Biochemist: What is the target, and where does the nanobody sit on it?

Structural biologist: It is a muconolactone isomerase domain-containing protein from Actinomycetota. The site is mostly helical, with a short stretch of strand and neighbouring loops. Every structure here is computed, and every binding outcome is inferred from those structures rather than measured.

Biochemist: The target sequence is: MLFFVRFDVTQPATVPNADLVETWKREAEAAIGAIEAGAVKHLWKVAGQRVVLAVVDLPTPEDLDRALGGLPIIREMGSGVRTEAVPIYEYTTFAEDLMGGVHGP

The starting nanobody is: QVQLVESGGGLAKPGGSLRLSCVATGTIIDNYNLGWYRQAPGKDRELVAEIVGGFLTKYADSVKGRFTISRDDAKNAVYLQMSDLKSEDTAVYYCNIRRVELSSRGLERLAYWGQGTRVTVSS

Folding the sequences together gives this model.
């Protein structure tokens, strides 16, 4: 099951910039490890913003919550991280379903 | 020095169960991707099961529903519960831990392997 995930990182008032950078280094290590393991399909840093975009392949929504809860940046600075996630699937599957007469909106 | 020691292998009958253990020394496993691989004679080593990011589990299709990977951070250990064993599960099983490390020299990939524990499934 694929999810599109947007992470918005706000530096909490109680966190010095150097501490944000150190936490984000640990987050990057975990995220690259997850790419290499095939759990993260795409990962992009939005230029000029503290925003990361991902496509992740996880079996269930519960697995997504568990994965997010385990991320270094969420564990260490969770009050500064807003997460949006939506389930997605291949557009070609939707297009083929249109031909079959049973399809989503 | 990082060392992984596998145990719990042996002889089983078809339909039987075994529990493999892997204990790490010289590092703490909580920041690693944790895995079990196997290699049958004359075949390439293959992934059996993996814990990614400490909690996401992945399985080879051939073992889904029969094998369960788990971890115990207090014991610094990774386990593989093997149920409904089949003759094609006969192999040497290896524990693996991996992580990515960012340093002033760039990305470094750390990987450690155990020496393996043999599993034989025969009637």
């Amino acid at each position: 099951m694929l999810f599109f995930v947007r992470f918005d990182v706000t530096q909490p008032a109680t966190v010095p910039n150097a501490d944000l950078v150190e936490t984000w280094k640990r987050e990057a290590e975990a995220a690259i490890g997850a790419i290499e393991a095939g759990a993260v399909k795409h990962l992009w840093k939005v230029a000029g913003q503290r925003v990361v975009l991902a496509v992740v392949d996880l079996p269930t929504p519960e697995d997504l919550d568990r994965a997010l809860g385990g991320l270094p940046i969420i564990r260490e600075m969770g009050s500064g991280v807003r997460t949006e996630a939506v389930p997605i699937y291949e557009y070609t599957t939707f297009a083929e379903d249109l031909m079959g007469g049973v399809h989503g909106p | 020095q990082v060392q992984l020691v596998e145990s719990g292998g042996g002889l089983a009958k078809p339909g039987g169960s075994l529990r493999l253990s892997c204990v790490a020394t010289g590092t703490i496993i909580d920041n690693y991707n944790l895995g079990w691989y196997r290699q049958a004679p004359g075949k390439d080593r293959e992934l059996v099961a993996e814990i990614v990011g400490g909690f996401l589990t992945k399985y080879a299709d051939s073992v889904k529903g029969r094998f369960t990977i788990s971890r115990d951070d207090a014991k610094n250990a990774v386990y593989l519960q093997m149920s409904d064993l089949k003759s094609e599960d006969t192999a040497v099983y290896y524990c693996n831990i991996r992580r990515v490390e960012l340093s002033s020299r760039g990305l470094e990939r750390l990987a450690y392997w155990g020496q393996g524990t043999r599993v034989t499934v025969s009637s």

Numbering runs sequentially along each chain, without an antibody scheme. Each candidate is made from the template, the best design so far. What happens with isoleucine in place of Leu56, tyrosine in place of Val100 and glutamate in place of Arg109 in the nanobody?

Structural biologist: Predicted binding is much weaker, with no reliable pose. In the template's CDR3, Val100 rests against target Ile32 and Arg109 forms a salt bridge with target Glu36. Tyrosine may crowd the first contact and glutamate repel the second, but their effects cannot be separated.

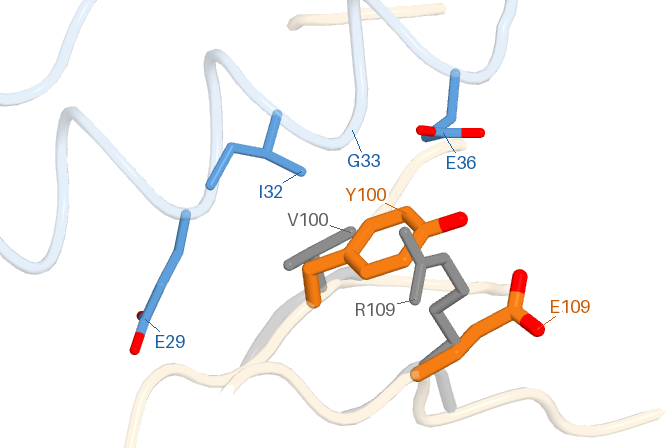
Tyrosine in place of Val100 and glutamate in place of Arg109, with old side chains gray, new ones orange, and target Glu29, Ile32, Gly33 and Glu36 blue. Dashes in these pictures mark polar contacts in a single prediction; the discussion ignores those that don't recur across predictions.

Biochemist: And isoleucine in place of Phe55?

Structural biologist: It is predicted to be neutral, so the template stays. This CDR2 position keeps its packing against target Arg66 and Ala67 but loses Gly70. Elsewhere, binder Leu107 loses its contact with target Ile32.

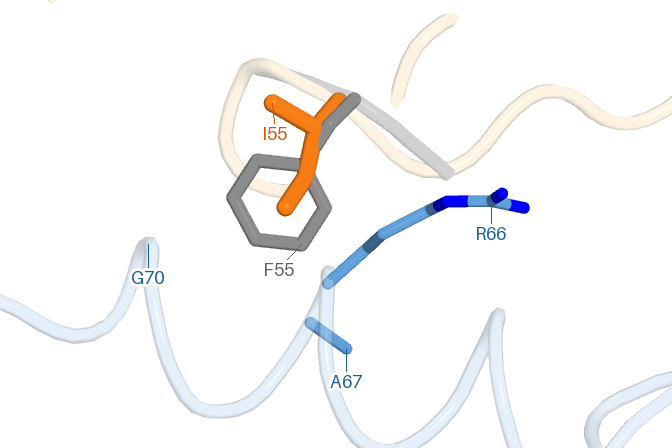
Isoleucine in place of Phe55, beside target Arg66, Ala67 and Gly70.

Biochemist: What about isoleucine in place of Leu56, tyrosine in place of Lys58 and leucine in place of Glu101?

Structural biologist: This candidate is predicted to bind more tightly and becomes the template. Leu56 packs only against target Leu58, whereas Ile56 also reaches Pro59, Asp63, Arg66 and Ala67. Tyr58 trades lysine's hydrogen bond to the target's Ala37 backbone for one to the Asp57 backbone, and lies against Ala39 and Pro59. Position 101 only grazes target Glu29 either way, so broader CDR2 packing is the likely explanation.

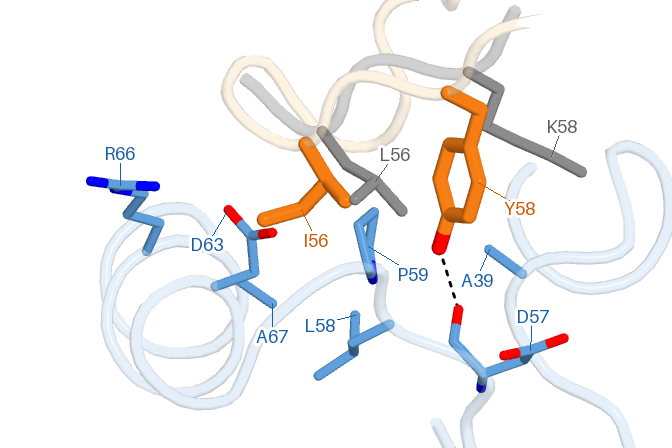
Isoleucine in place of Leu56 and tyrosine in place of Lys58, with target Ala39, Asp57, Leu58, Pro59, Asp63, Arg66 and Ala67.

Biochemist: How does methionine in place of Leu101 fare?

Structural biologist: It ranks about the same and is not kept. Both side chains merely brush target Glu29.

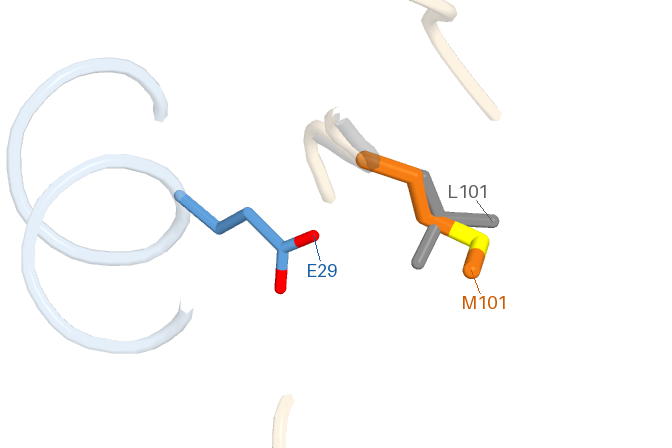
Methionine in place of Leu101, near target Glu29.

Biochemist: And serine in place of Tyr58, glycine in place of Leu101 and glutamate in place of Leu102?

Structural biologist: Together they are predicted to be severely damaging, and no dependable pose emerges. The template's Leu102 packs against target Lys25 and Glu29, with its backbone hydrogen-bonded to Glu29. Glutamate could bring like charges together there, while serine removes the Tyr58 ring and glycine may loosen the loop.

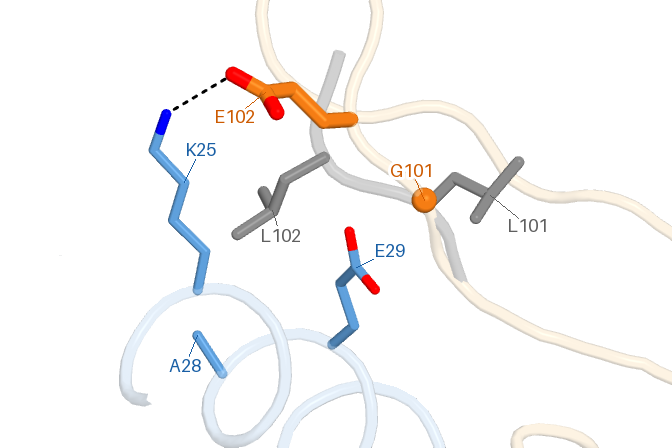
Glutamate in place of Leu102 and glycine in place of Leu101, with target Lys25, Ala28 and Glu29.

Biochemist: What about histidine in place of Tyr58, isoleucine in place of Leu101 and glutamine in place of Arg109?

Structural biologist: That ranks far worse, again without a trustworthy pose. Neutral glutamine cannot keep the salt bridge to target Glu36, and histidine may be too short to reach the target's Asp57 backbone.

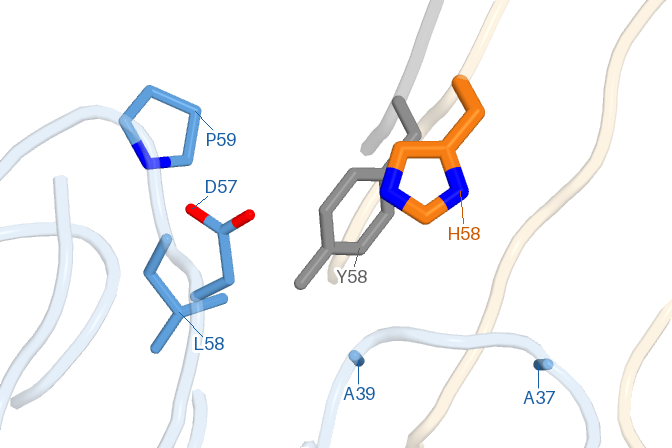
Histidine in place of Tyr58, near target Ala39, Asp57 and Pro59.

Biochemist: And lysine in place of Thr57, with serine in place of Ala111?

Structural biologist: Predicted binding is stronger, and both enter the template. The contacts do not explain why: position 57 only grazes target Pro59 before and after, and neither residue at 111 has a steady target contact.

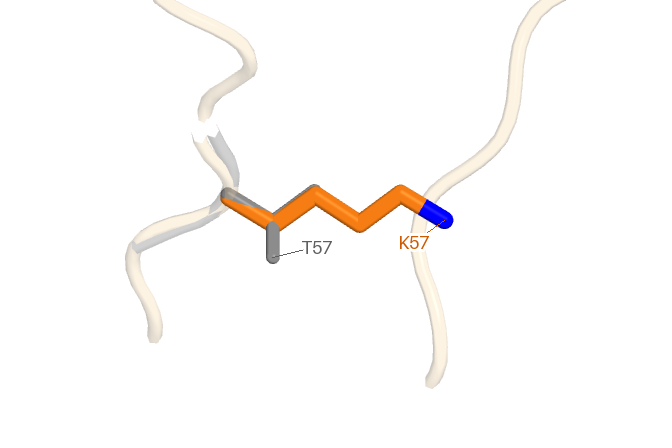
Lysine in place of Thr57, with no target residue close enough to draw.

Biochemist: What comes of leucine in place of Ile56, threonine in place of Lys57 and lysine in place of Tyr58?

Structural biologist: This return to the starting residues is predicted to bind more weakly. Position 56 retains only target Leu58, and position 58 gives up tyrosine's contacts for the old bond to target Ala37. Binder Phe55 also loses target Arg66. That supports the value of this CDR2 segment as a group.

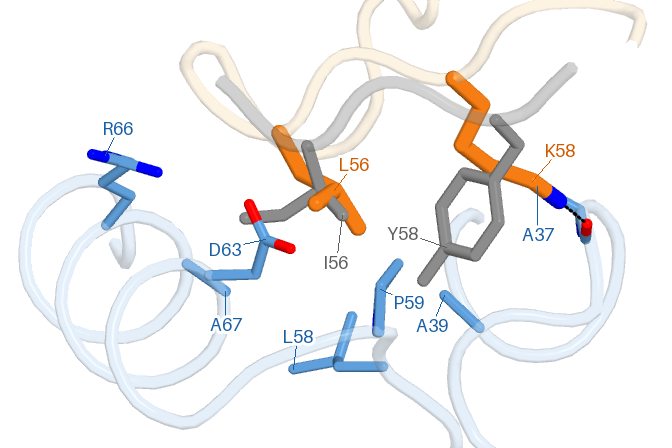
Leucine in place of Ile56 and lysine in place of Tyr58, with target Ala37, Ala39, Leu58, Pro59 and Arg66.

Biochemist: And serine in place of Asn33, lysine in place of Tyr58 and glutamate in place of Leu101?

Structural biologist: The combination is predicted to be strongly deleterious. In CDR1, serine loses asparagine's hydrogen bond to the target's Gly33 backbone. Lys58 again bonds to target Ala37, while binder Ile56 gains target Ala39 but loses Pro59, Asp63 and Arg66. Tyr58 may therefore help position its neighbour. Position 101 remains peripheral.

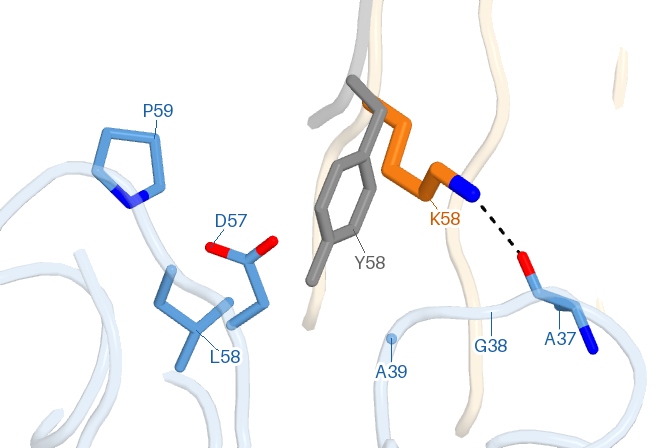
Lysine in place of Tyr58, near target Ala37, Ala39, Asp57 and Pro59.

Biochemist: How about glycine in place of Asp30, glycine in place of Phe55 and valine in place of Tyr58?

Structural biologist: Predicted binding is far weaker. Phe55 packs against target Arg66, Gly69 and Gly70 in this template, whereas Gly55 only skims Arg66 and Ala67. Val58 hardly reaches target Ala39, and binder Ile56 shifts as in the previous candidate. A faint touch between Gly30 and target Arg75 apparently cannot compensate.

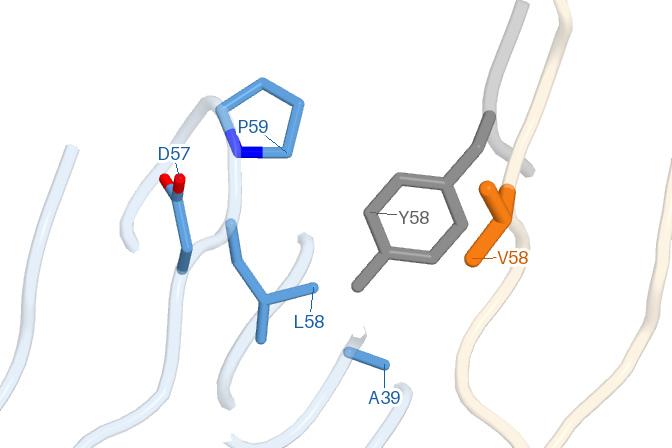
Valine in place of Tyr58, with target Ala39, Asp57, Leu58 and Pro59.

Biochemist: And lysine in place of Arg99, with phenylalanine in place of Leu107?

Structural biologist: The pair is predicted to be tolerated, and the template stays. Lys99 loses the salt bridge to target Glu29, while Phe107 covers target Ile32 as leucine does. Either that bridge contributes little or the ring offsets its loss.

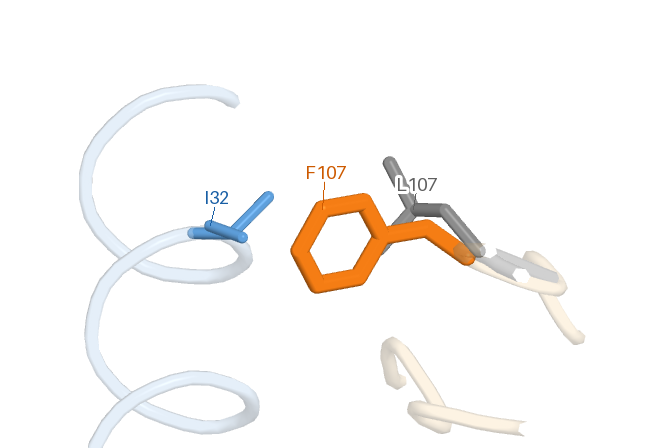
Phenylalanine in place of Leu107, beside target Ile32.

Biochemist: What about methionine in place of Glu50, leucine in place of Gly53 and tyrosine in place of Val100?

Structural biologist: This candidate ranks far worse and cannot be placed reliably. In the template, Glu50 and Gly53 lightly touch target Ala37 and Gly70 respectively, and Val100 sits against target Ile32. Added bulk at 53 or 100 may prevent a close approach.

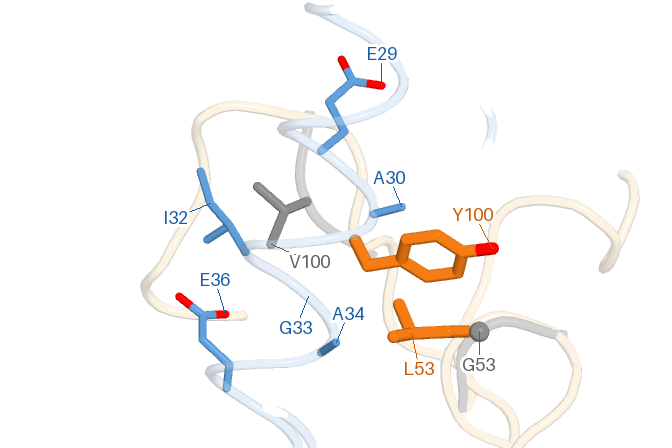
Tyrosine in place of Val100 and leucine in place of Gly53, laid onto the template's pose, with target Glu29, Ile32, Gly33 and Glu36.

Biochemist: And arginine in place of Glu108?

Structural biologist: Predicted binding is essentially unchanged, so Glu108 stays. Neither residue steadily contacts the target, which probably explains why reversing the charge matters little.

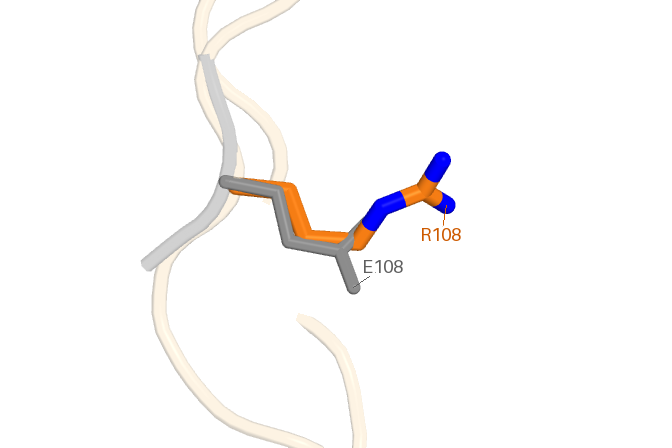
Arginine in place of Glu108, with no target residue close enough to draw.

Biochemist: What does isoleucine in place of Phe55 do on the current template?

Structural biologist: Here it is predicted to be beneficial, and it is carried forward. Isoleucine keeps target Arg66 but gives up Gly69 and Gly70, so the contacts offer no clear reason. The same substitution is neutral on the starting nanobody, suggesting that its value depends on the surrounding sequence.

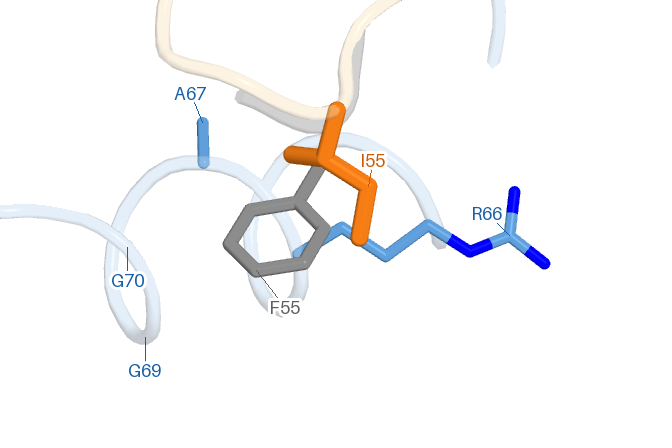
Isoleucine in place of Phe55, with target Arg66, Ala67, Gly69 and Gly70.

Biochemist: And isoleucine in place of Val100, with glycine in place of Ser111?

Structural biologist: That is predicted to bind much more weakly, with no convincing pose. Even one extra carbon may be too much where Val100 meets target Ile32. Alternatively, although Ser111 has no steady target contact, glycine there may unsettle CDR3.

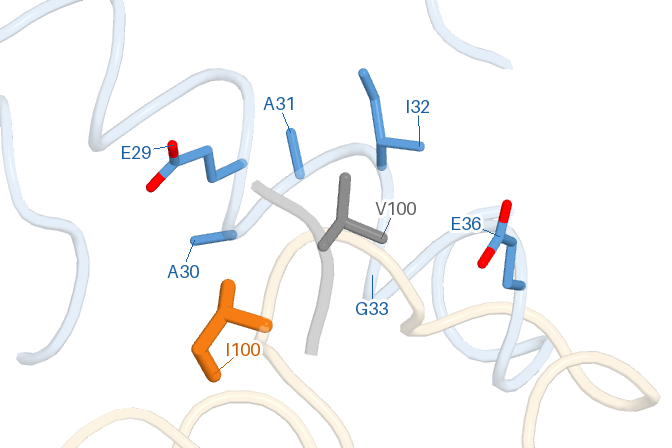
Isoleucine in place of Val100, laid onto the template's pose, near target Glu29, Ile32, Gly33 and Glu36.

Biochemist: How about histidine in place of Asn33 and lysine in place of Arg109?

Structural biologist: It ranks far worse, which the contacts explain poorly. His33 hydrogen-bonds to the backbones of target Gly33 and Ala34, and Lys109 keeps the salt bridge to target Glu36. Binder Val52 and Val100 even gain contacts, though Leu102 loses target Lys25. Extra contacts need not mean a better fit.

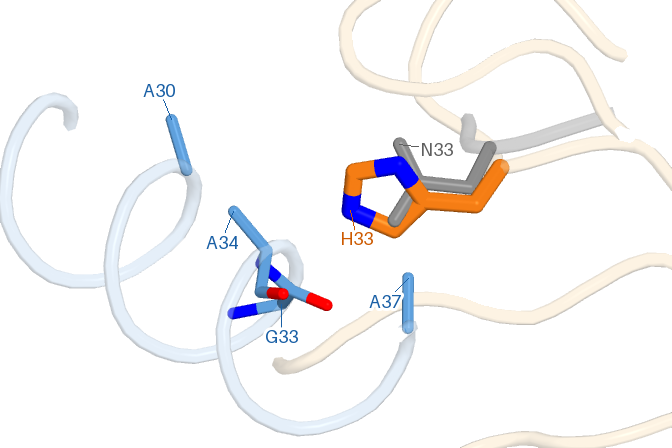
Histidine in place of Asn33, with target Ala30, Gly33, Ala34 and Ala37.

Biochemist: And tryptophan in place of Tyr58, with phenylalanine in place of Leu101?

Structural biologist: They are predicted to be highly deleterious. Phe101 now packs against target Glu29, but Trp58 makes no lasting target contact, and binder Ile56 loses target Pro59. The larger ring, lacking tyrosine's hydroxyl, seems a poor match.

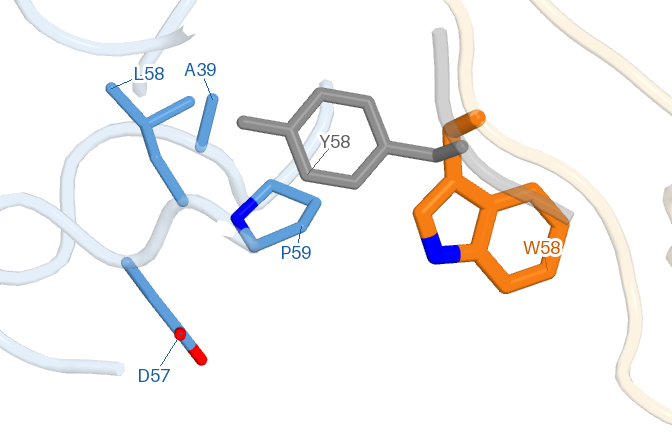
Tryptophan in place of Tyr58, with target Ala39, Asp57, Leu58 and Pro59.

Biochemist: What about lysine in place of Asn33, glycine in place of Tyr58 and tyrosine in place of Leu102?

Structural biologist: Predicted binding is much weaker, and the pose is uncertain. Each CDR has a contact residue altered: Asn33 at target Gly33, Tyr58 at target Ala39, Asp57 and Pro59, and Leu102 at target Lys25 and Glu29. No single substitution can be blamed.

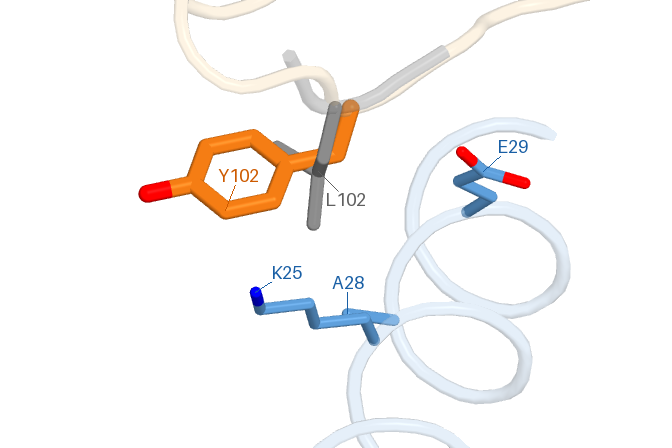
Tyrosine in place of Leu102, near target Lys25, Ala28 and Glu29.

Biochemist: Which design ranks best overall?

Structural biologist: The template carrying Ile55, Ile56, Lys57, Tyr58, Leu101 and Ser111. It ranks far better than the start, and its interface is predicted with confidence. Its sequence is: QVQLVESGGGLAKPGGSLRLSCVATGTIIDNYNLGWYRQAPGKDRELVAEIVGGIIKYYADSVKGRFTISRDDAKNAVYLQMSDLKSEDTAVYYCNIRRVLLSSRGLERLSYWGQGTRVTVSS

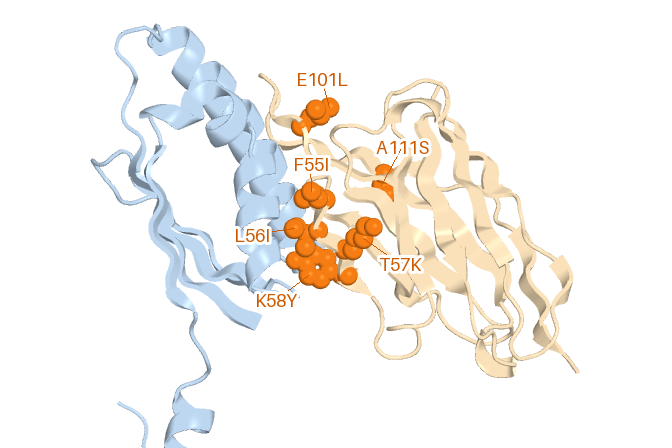
The whole final complex, with the target pale blue, the binder pale orange, and side chains that differ from the start as orange spheres.

Biochemist: So what does this target want from a binder?

Structural biologist: In CDR2, the predictions favor branched hydrophobic side chains: Val52 against target Ala34 and Ala37, Ile55 against target Arg66, and Ile56 spanning target Leu58, Pro59 and the adjoining helix. Beside them they favor Tyr58, which combines ring packing with a hydrogen bond to the target's Asp57 backbone.

Elsewhere they favor keeping Asn33 at the target's Gly33 backbone, compact Val100 and a hydrophobic residue at 107 against target Ile32, Leu102 across target Lys25 and Glu29, and Arg109 paired with target Glu36. Binder positions 101 and 108 appear more permissive. The predictions argue against replacing Tyr58, enlarging Val100, or changing Asn33, Leu102 or Arg109, although each of those warnings comes from candidates with several substitutions at once.